Target, large ribosomal subunit protein uL24 from Bacteroidota: MQKKTHIKKGDMVVVLAGEDRTKQGRVLEVNRERMTAIVEGRNIKKKHSKPSTASPQGGIVDKEGPIHLSNLMLIDAKTGEPGRVGRRLDKEGKLERYVKTKKSKA

Starting minibinder: GAEEIAAALDSPAGQDLTRELARVILAAKQQGLSPERTIEMFDALEAKPQYRQFFDMMDESPEFMAEMNRRLEAQIAAMQ

This is the structural model for those sequences.
Amino acid sequence: MQKKTHIKKGDMVVVLAGEDRTKQGRVLEVNRERMTAIVEGRNIKKKHSKPSTASPQGGIVDKEGPIHLSNLMLIDAKTGEPGRVGRRLDKEGKLERYVKTKKSKA
Amino acid sequence: GAEEIAAALDSPAGQDLTRELARVILAAKQQGLSPERTIEMFDALEAKPQYRQFFDMMDESPEFMAEMNRRLEAQIAAMQ
């Protein structure tokens, strides 16, 4: 029996460790190779941004650093309750991904 | 990309899963299955080892889910 974390871009998560412990945020990107995610507003680091054509001035900016997936827990955005990924039908009859919590058991 | 998604869903296991999911959706509509029963039937399919890779892809890839839904719509239409 295997347990997998299926966190994807757009999910809401809670941070389980570190300075942001118990704080929530939306996943901006996931790196499956490193098993990390960028969570909006969390793990803010100072990053030196080199001058480029797109950003000619460069400088030091605040950017979200990666958080290992083991330190994140998927939550239901509406209730904040932790849960696991499941499938259900939306009101148009299409298959959709949702966060199942203790009370959403089928 | 789109070519990899199509290759996965065109495989025998992908086609089997598409038909199984379509049967659940159609049954839910025709028999008035509760949302809880419908979810239970989806979970039962997810428990089958031959389908696990497809459920992982649906969870991780919005593009895969969108294509699956397109194929489900077509399959359900063909069953009616």

All structures and binding effects described here were predicted by computation, not measured.

## Variant 1

Per the model, binding after I39→F + F42→D + L72→F fell far below that of the starting design, which remained the template (the best design so far). The variant could not be placed reliably on the target. In the template, binder I39 had rested against target R88 and Y98, F42 against R87, R88, L89 and L95, and L72 against L95. Putting a charge into that largely nonpolar packing probably hurt, although F42→D was not tested alone.

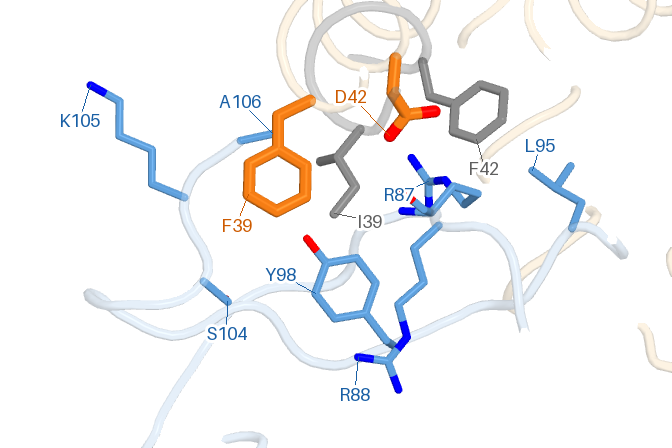
I39→F and F42→D laid onto the template's pose near target R87, R88, L95 and Y98, with old side chains gray, new ones orange and target residues blue. The close-ups each come from a single predicted structure, whose polar contacts are dashed; some don't hold up in repeat predictions, and the text doesn't count them.

## Variant 2

A8→M made predicted binding essentially no different and was not kept. Neither side chain at this helix 1 position held a lasting contact with the target.

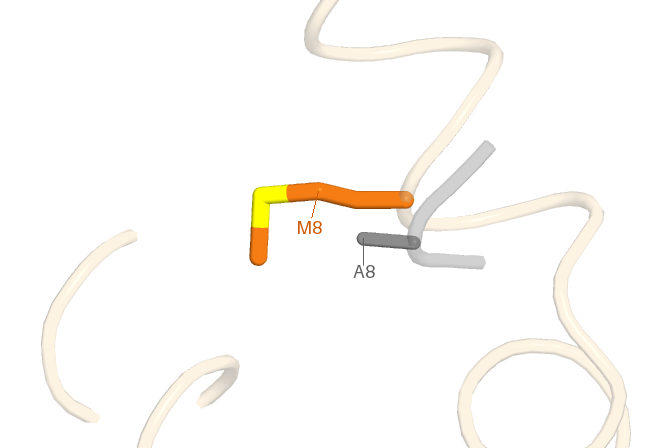
A8→M, with no target residue close enough to draw.

## Variant 3

With A13→V + I39→V + E46→D, the binder was predicted to bind more avidly, and it became the template. In helix 3, the smaller V39 still met target R88 and Y98 and added A106, which binder P35 now also reached. Binder D46 preserved the salt bridge to target R87, while position 13 stayed off the interface. Shorter side chains may have let helix 3 settle closer, but no single change could be credited.

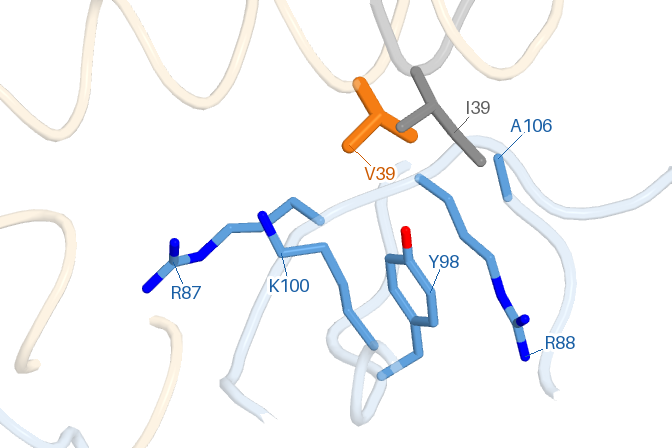
I39→V beside target R88, Y98 and A106.

## Variant 4

Under D10→E + A27→M + T38→V, the computed affinity hardly moved, and the template stood. Binder positions 10 and 27 had no stable target partner. V38 leaned on target L89 as threonine had, suggesting that this contact did not need the hydroxyl.

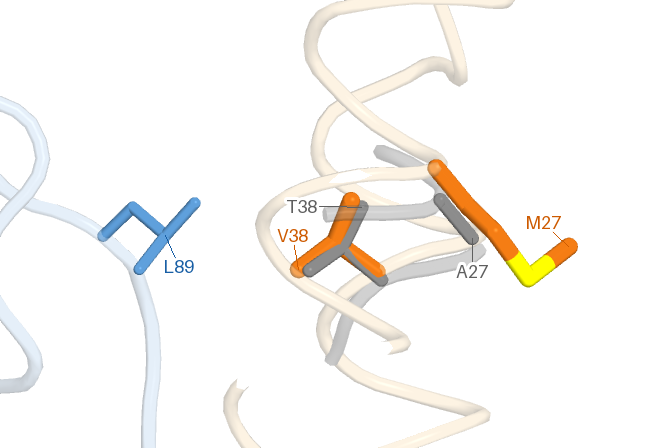
T38→V and A27→M, shown with target L89.

## Variant 5

F55→K + D59→N + E73→V, when placed in the template, seemed inconsequential for modelled binding and was dropped. Binder K55 only grazed target R87, where phenylalanine had packed, and V73 lost the salt bridge to target K94. N59 exchanged a salt bridge to target R87 for hydrogen bonds to H6 and R87. Packing also shifted elsewhere, so gains and losses may have cancelled.

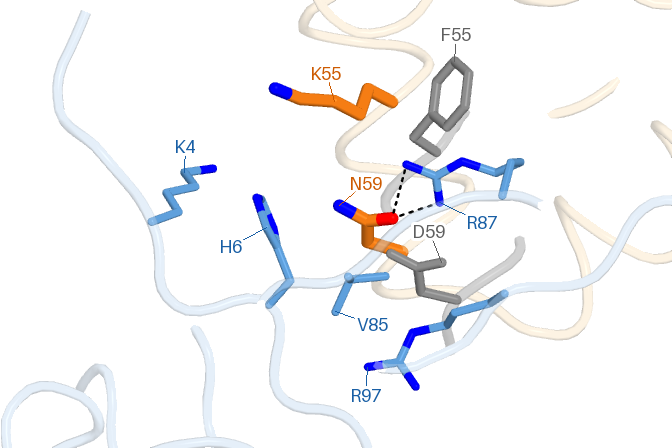
D59→N and F55→K near target H6, V85, R87 and R97.

## Variant 6

F42→Q + R52→W + D59→W was evaluated next. This binder was predicted to bind far more weakly than the template and was discarded. Binder Q42 hydrogen-bonded to target R87 but gave up the ring's contacts with R88, L89 and L95. W59 spread across target H6, L74, V85, R97 and Y98 without the R87 salt bridge, while binder position 52 remained marginal. The lost phenylalanine, the bulk at 59, or both could explain the drop.

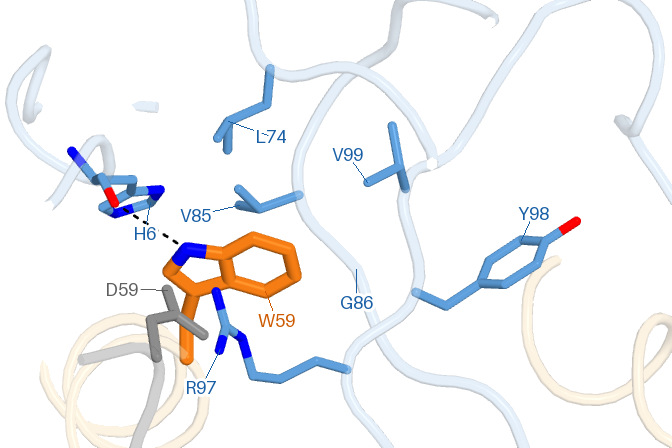
D59→W among target H6, L74, V85, R97 and Y98.

## Variant 7

Per the model, binding after F55→L moved neither up nor down, leaving the template in place. The leucine, in helix 4, largely lost touch with target R87, while binder L21 and M58 picked up target L95. The aromatic ring at 55 therefore appeared dispensable.

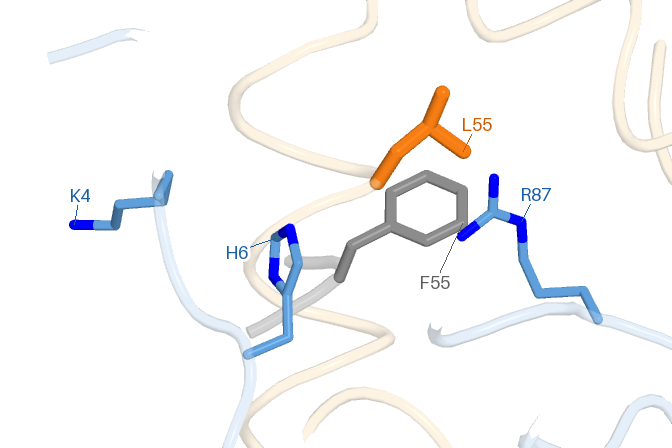
F55→L near target K4, H6 and R87.

## Variant 8

R23→K + F54→H + M57→E made no real difference to computed binding and was set aside. None of these binder positions, in helices 2 and 4, engaged the target consistently before or after.

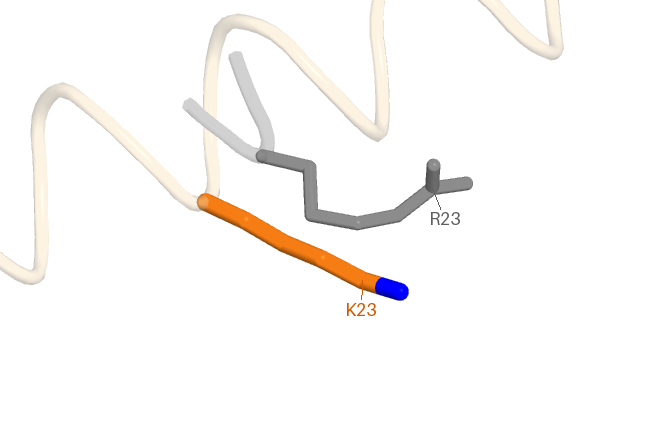
R23→K, with no target residue within drawing range.

## Variant 9

With I25→L, the binder was expected to bind much as before, so the template kept isoleucine. Both isomers lay against target L89 from helix 2, apparently offering similar hydrophobic cover.

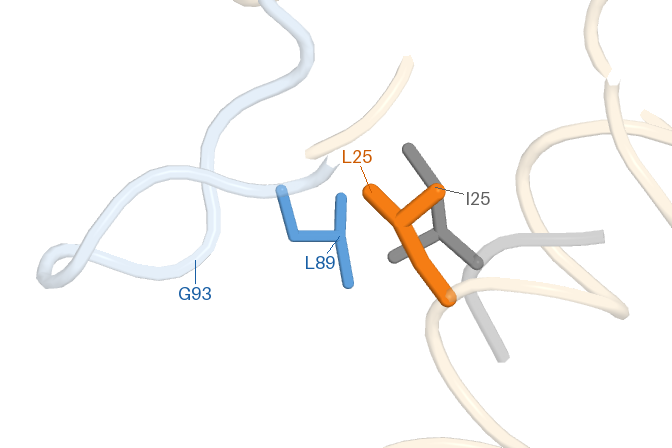
I25→L beside target L89 and G93.

## Variant 10

Under I25→V + F55→W + N69→W, predicted affinity stayed about level, and nothing was carried forward. The shorter binder V25 only brushed target L89 and G93, whereas W55 reached target L95 as well as R87. W69 still lay against target K94 and L95 but lost the hydrogen bond to the L95 backbone. The added aromatic surface may merely have offset the losses.

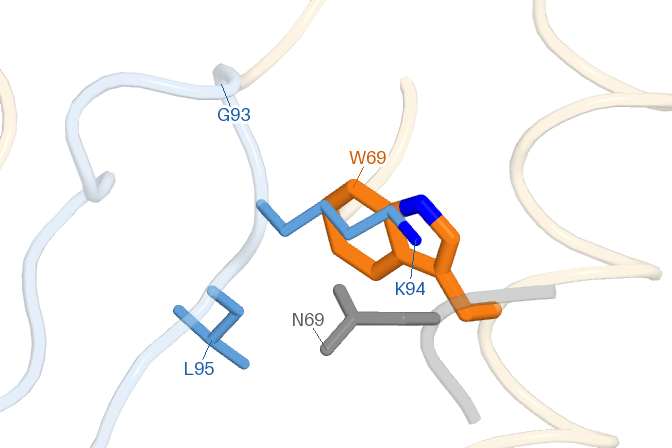
N69→W next to target G93, K94 and L95.

## Variant 11

R52→E + D59→L + E60→K, when placed in the template, seemed highly unfavorable to modelled binding and was rejected. Binder E52 gained a salt bridge to target K4, but L59 traded its own, with target R87, for broader packing. K60 put a positive charge near target R32, with which glutamate had paired. That repulsion and the larger side chain at 59 were both plausible causes.

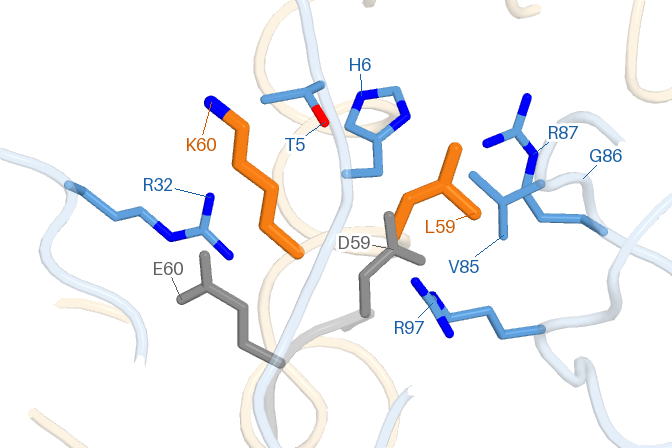
D59→L and E60→K near target H6, R32, V85 and R87.

## Variant 12

D56→I was evaluated alone. This binder was computed to bind about as strongly as the template and was not adopted. The aspartate's hydrogen bond to target H6 gave way to isoleucine resting on target K4, apparently an even trade for helix 4.

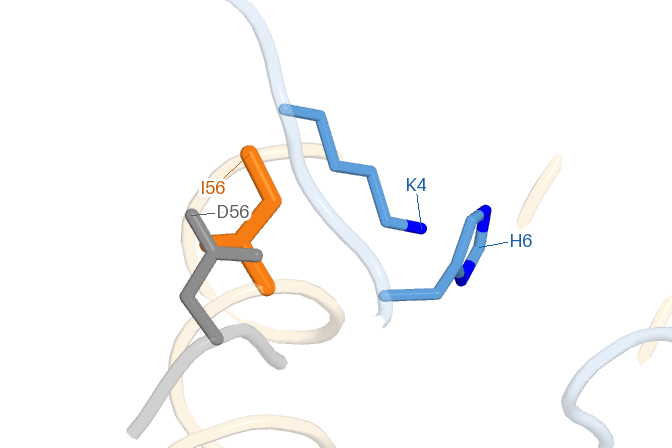
D56→I beside target K4 and H6.

## Variant 13

Per the model, binding after T18→V + R23→K + E73→D held roughly steady, and the template was unchanged. Binder positions 18 and 23 lay outside the interface. In helix 5, D73 retained the salt bridge to target K94 despite its shorter reach.

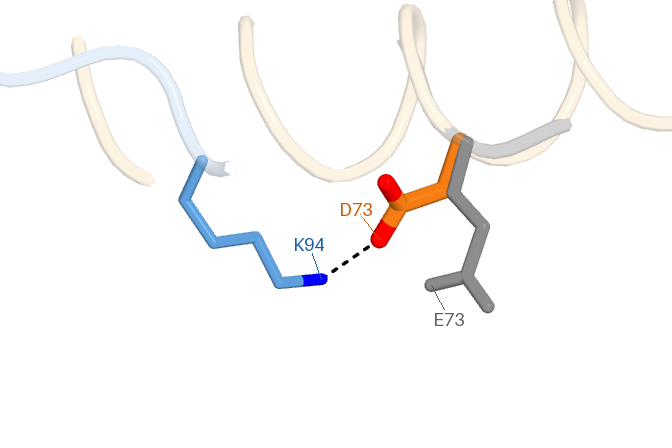
E73→D with target K94.

## Variant 14

D59→A made predicted binding stronger and entered the template. Alanine surrendered the salt bridge to target R87, but it nestled against target H6 and V85 and made a backbone hydrogen bond to R97. Binder M65 also gained contact with target R87 and R97, and binder E60 with target H6. Asparagine, leucine and tryptophan had formed that backbone bond too, in combinations that brought no gain, so the advantage may have lain in making it with so little bulk.

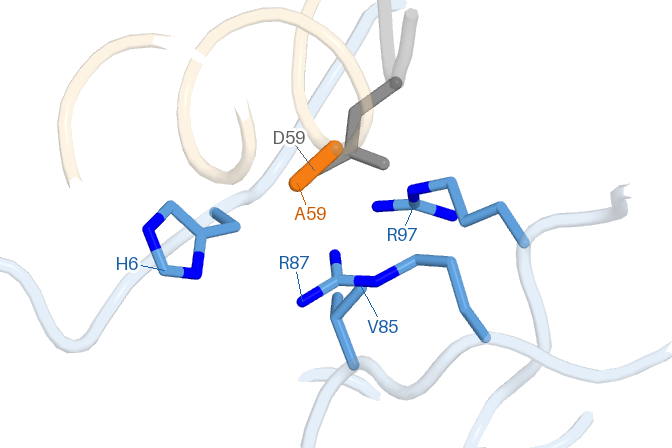
D59→A among target H6, V85, R87 and R97.

## Variant 15

With V39→E + A59→D + I76→M, the binder was predicted to bind less avidly, and the template was retained. Binder E39 gained a hydrogen bond to target Y98 and a salt bridge to K100, but both it and binder P35 lost target A106. D59 paired with target R87 and R97 at the expense of the H6 and V85 packing and the backbone hydrogen bond. Binder position 76 had no lasting contact. Undoing the helpful alanine probably contributed, and the new salt bridges did not compensate.

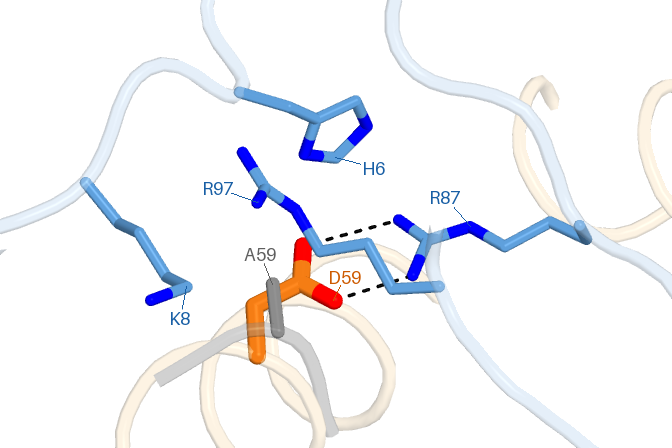
A59→D near target H6, K8, R87 and R97, with the old binder laid onto the new pose.

## Variant 16

Under F42→R + A59→E + L72→N, computed affinity dropped steeply, and the variant was abandoned. No dependable bound arrangement emerged, so only the old contacts offered clues. Binder F42 and L72 had both covered target L95, and A59 had fitted against target H6 and V85. Polar replacements likely spoiled this packing, and target R87 and R88 may have repelled binder R42.

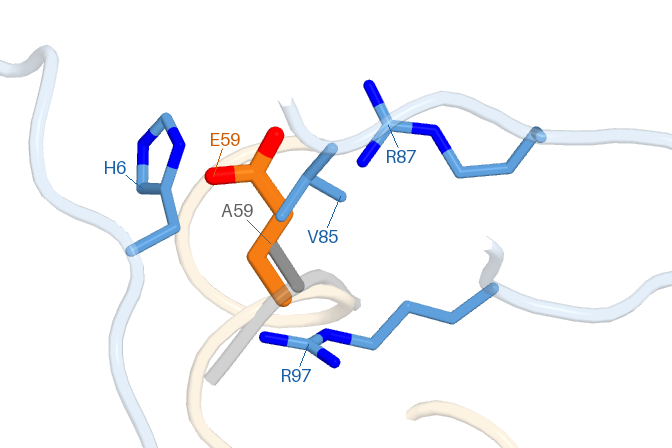
A59→E laid onto the template's pose near target H6, V85, R87 and R97.

## Variant 17

E60→A + N69→Q + M79→Q, when placed in the template, seemed favorable to modelled binding and was kept. Binder A60 replaced a salt bridge to target R32 with a backbone hydrogen bond to the same residue. Q69 maintained the hydrogen bond to the target's L95 backbone but no longer packed there, and binder position 79 stayed clear of the target. These contacts did not readily explain the gain.

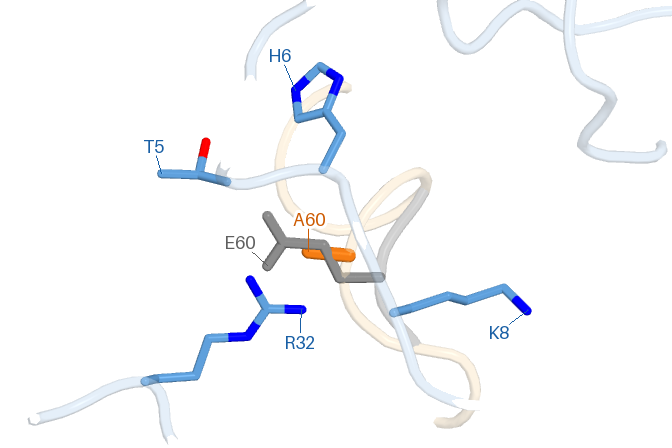
E60→A near target T5, H6, K8 and R32.

## Final design

Variant 17 was the best overall, with predicted binding far better than the start. It carried A13→V + I39→V + E46→D + D59→A + E60→A + N69→Q + M79→Q.

Final sequence: GAEEIAAALDSPVGQDLTRELARVILAAKQQGLSPERTVEMFDALDAKPQYRQFFDMMAASPEFMAEMQRRLEAQIAAQQ

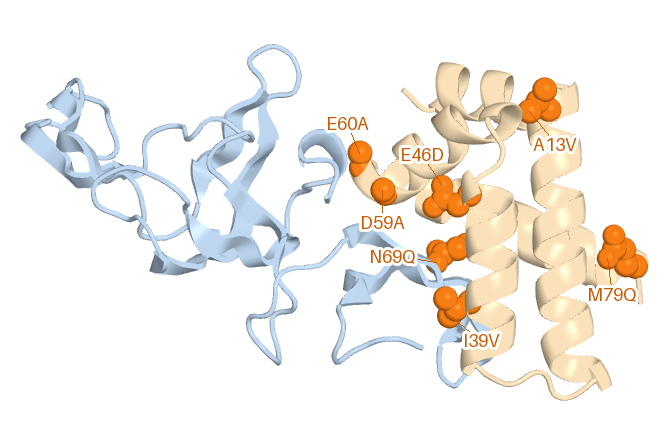
The whole final complex, with the target pale blue, the binder pale orange and side chains that differ from the start as orange spheres.

## What the predictions favored

The predictions favored a nonpolar patch over target L89 and L95. Binder F42 touched both, along with target R87 and R88, while binder I25 and T38 covered L89, and M65 and L72 covered L95. Every variant with a polar or charged residue at 42 fared far worse, as did both that replaced L72, though always alongside other changes.

Around that patch, the best design kept acids at 43 and 46, paired with target K100 and R87, valine at 39 against target R88 and A106, and an amide at 69 bonded to the target's L95 backbone. The only gain traced to a single change was alanine at 59, against target H6 and V85. Alanine at 60 also belonged to an improved variant. Binder positions 25, 38, 55, 56 and 73 tolerated the replacements tried.

The predictions argued against polar residues at 42, large or acidic ones at 59, and a positive charge at 60 facing target R32, although most of that evidence came from combined changes. Extra salt bridges to this basic surface did not reliably improve predicted binding.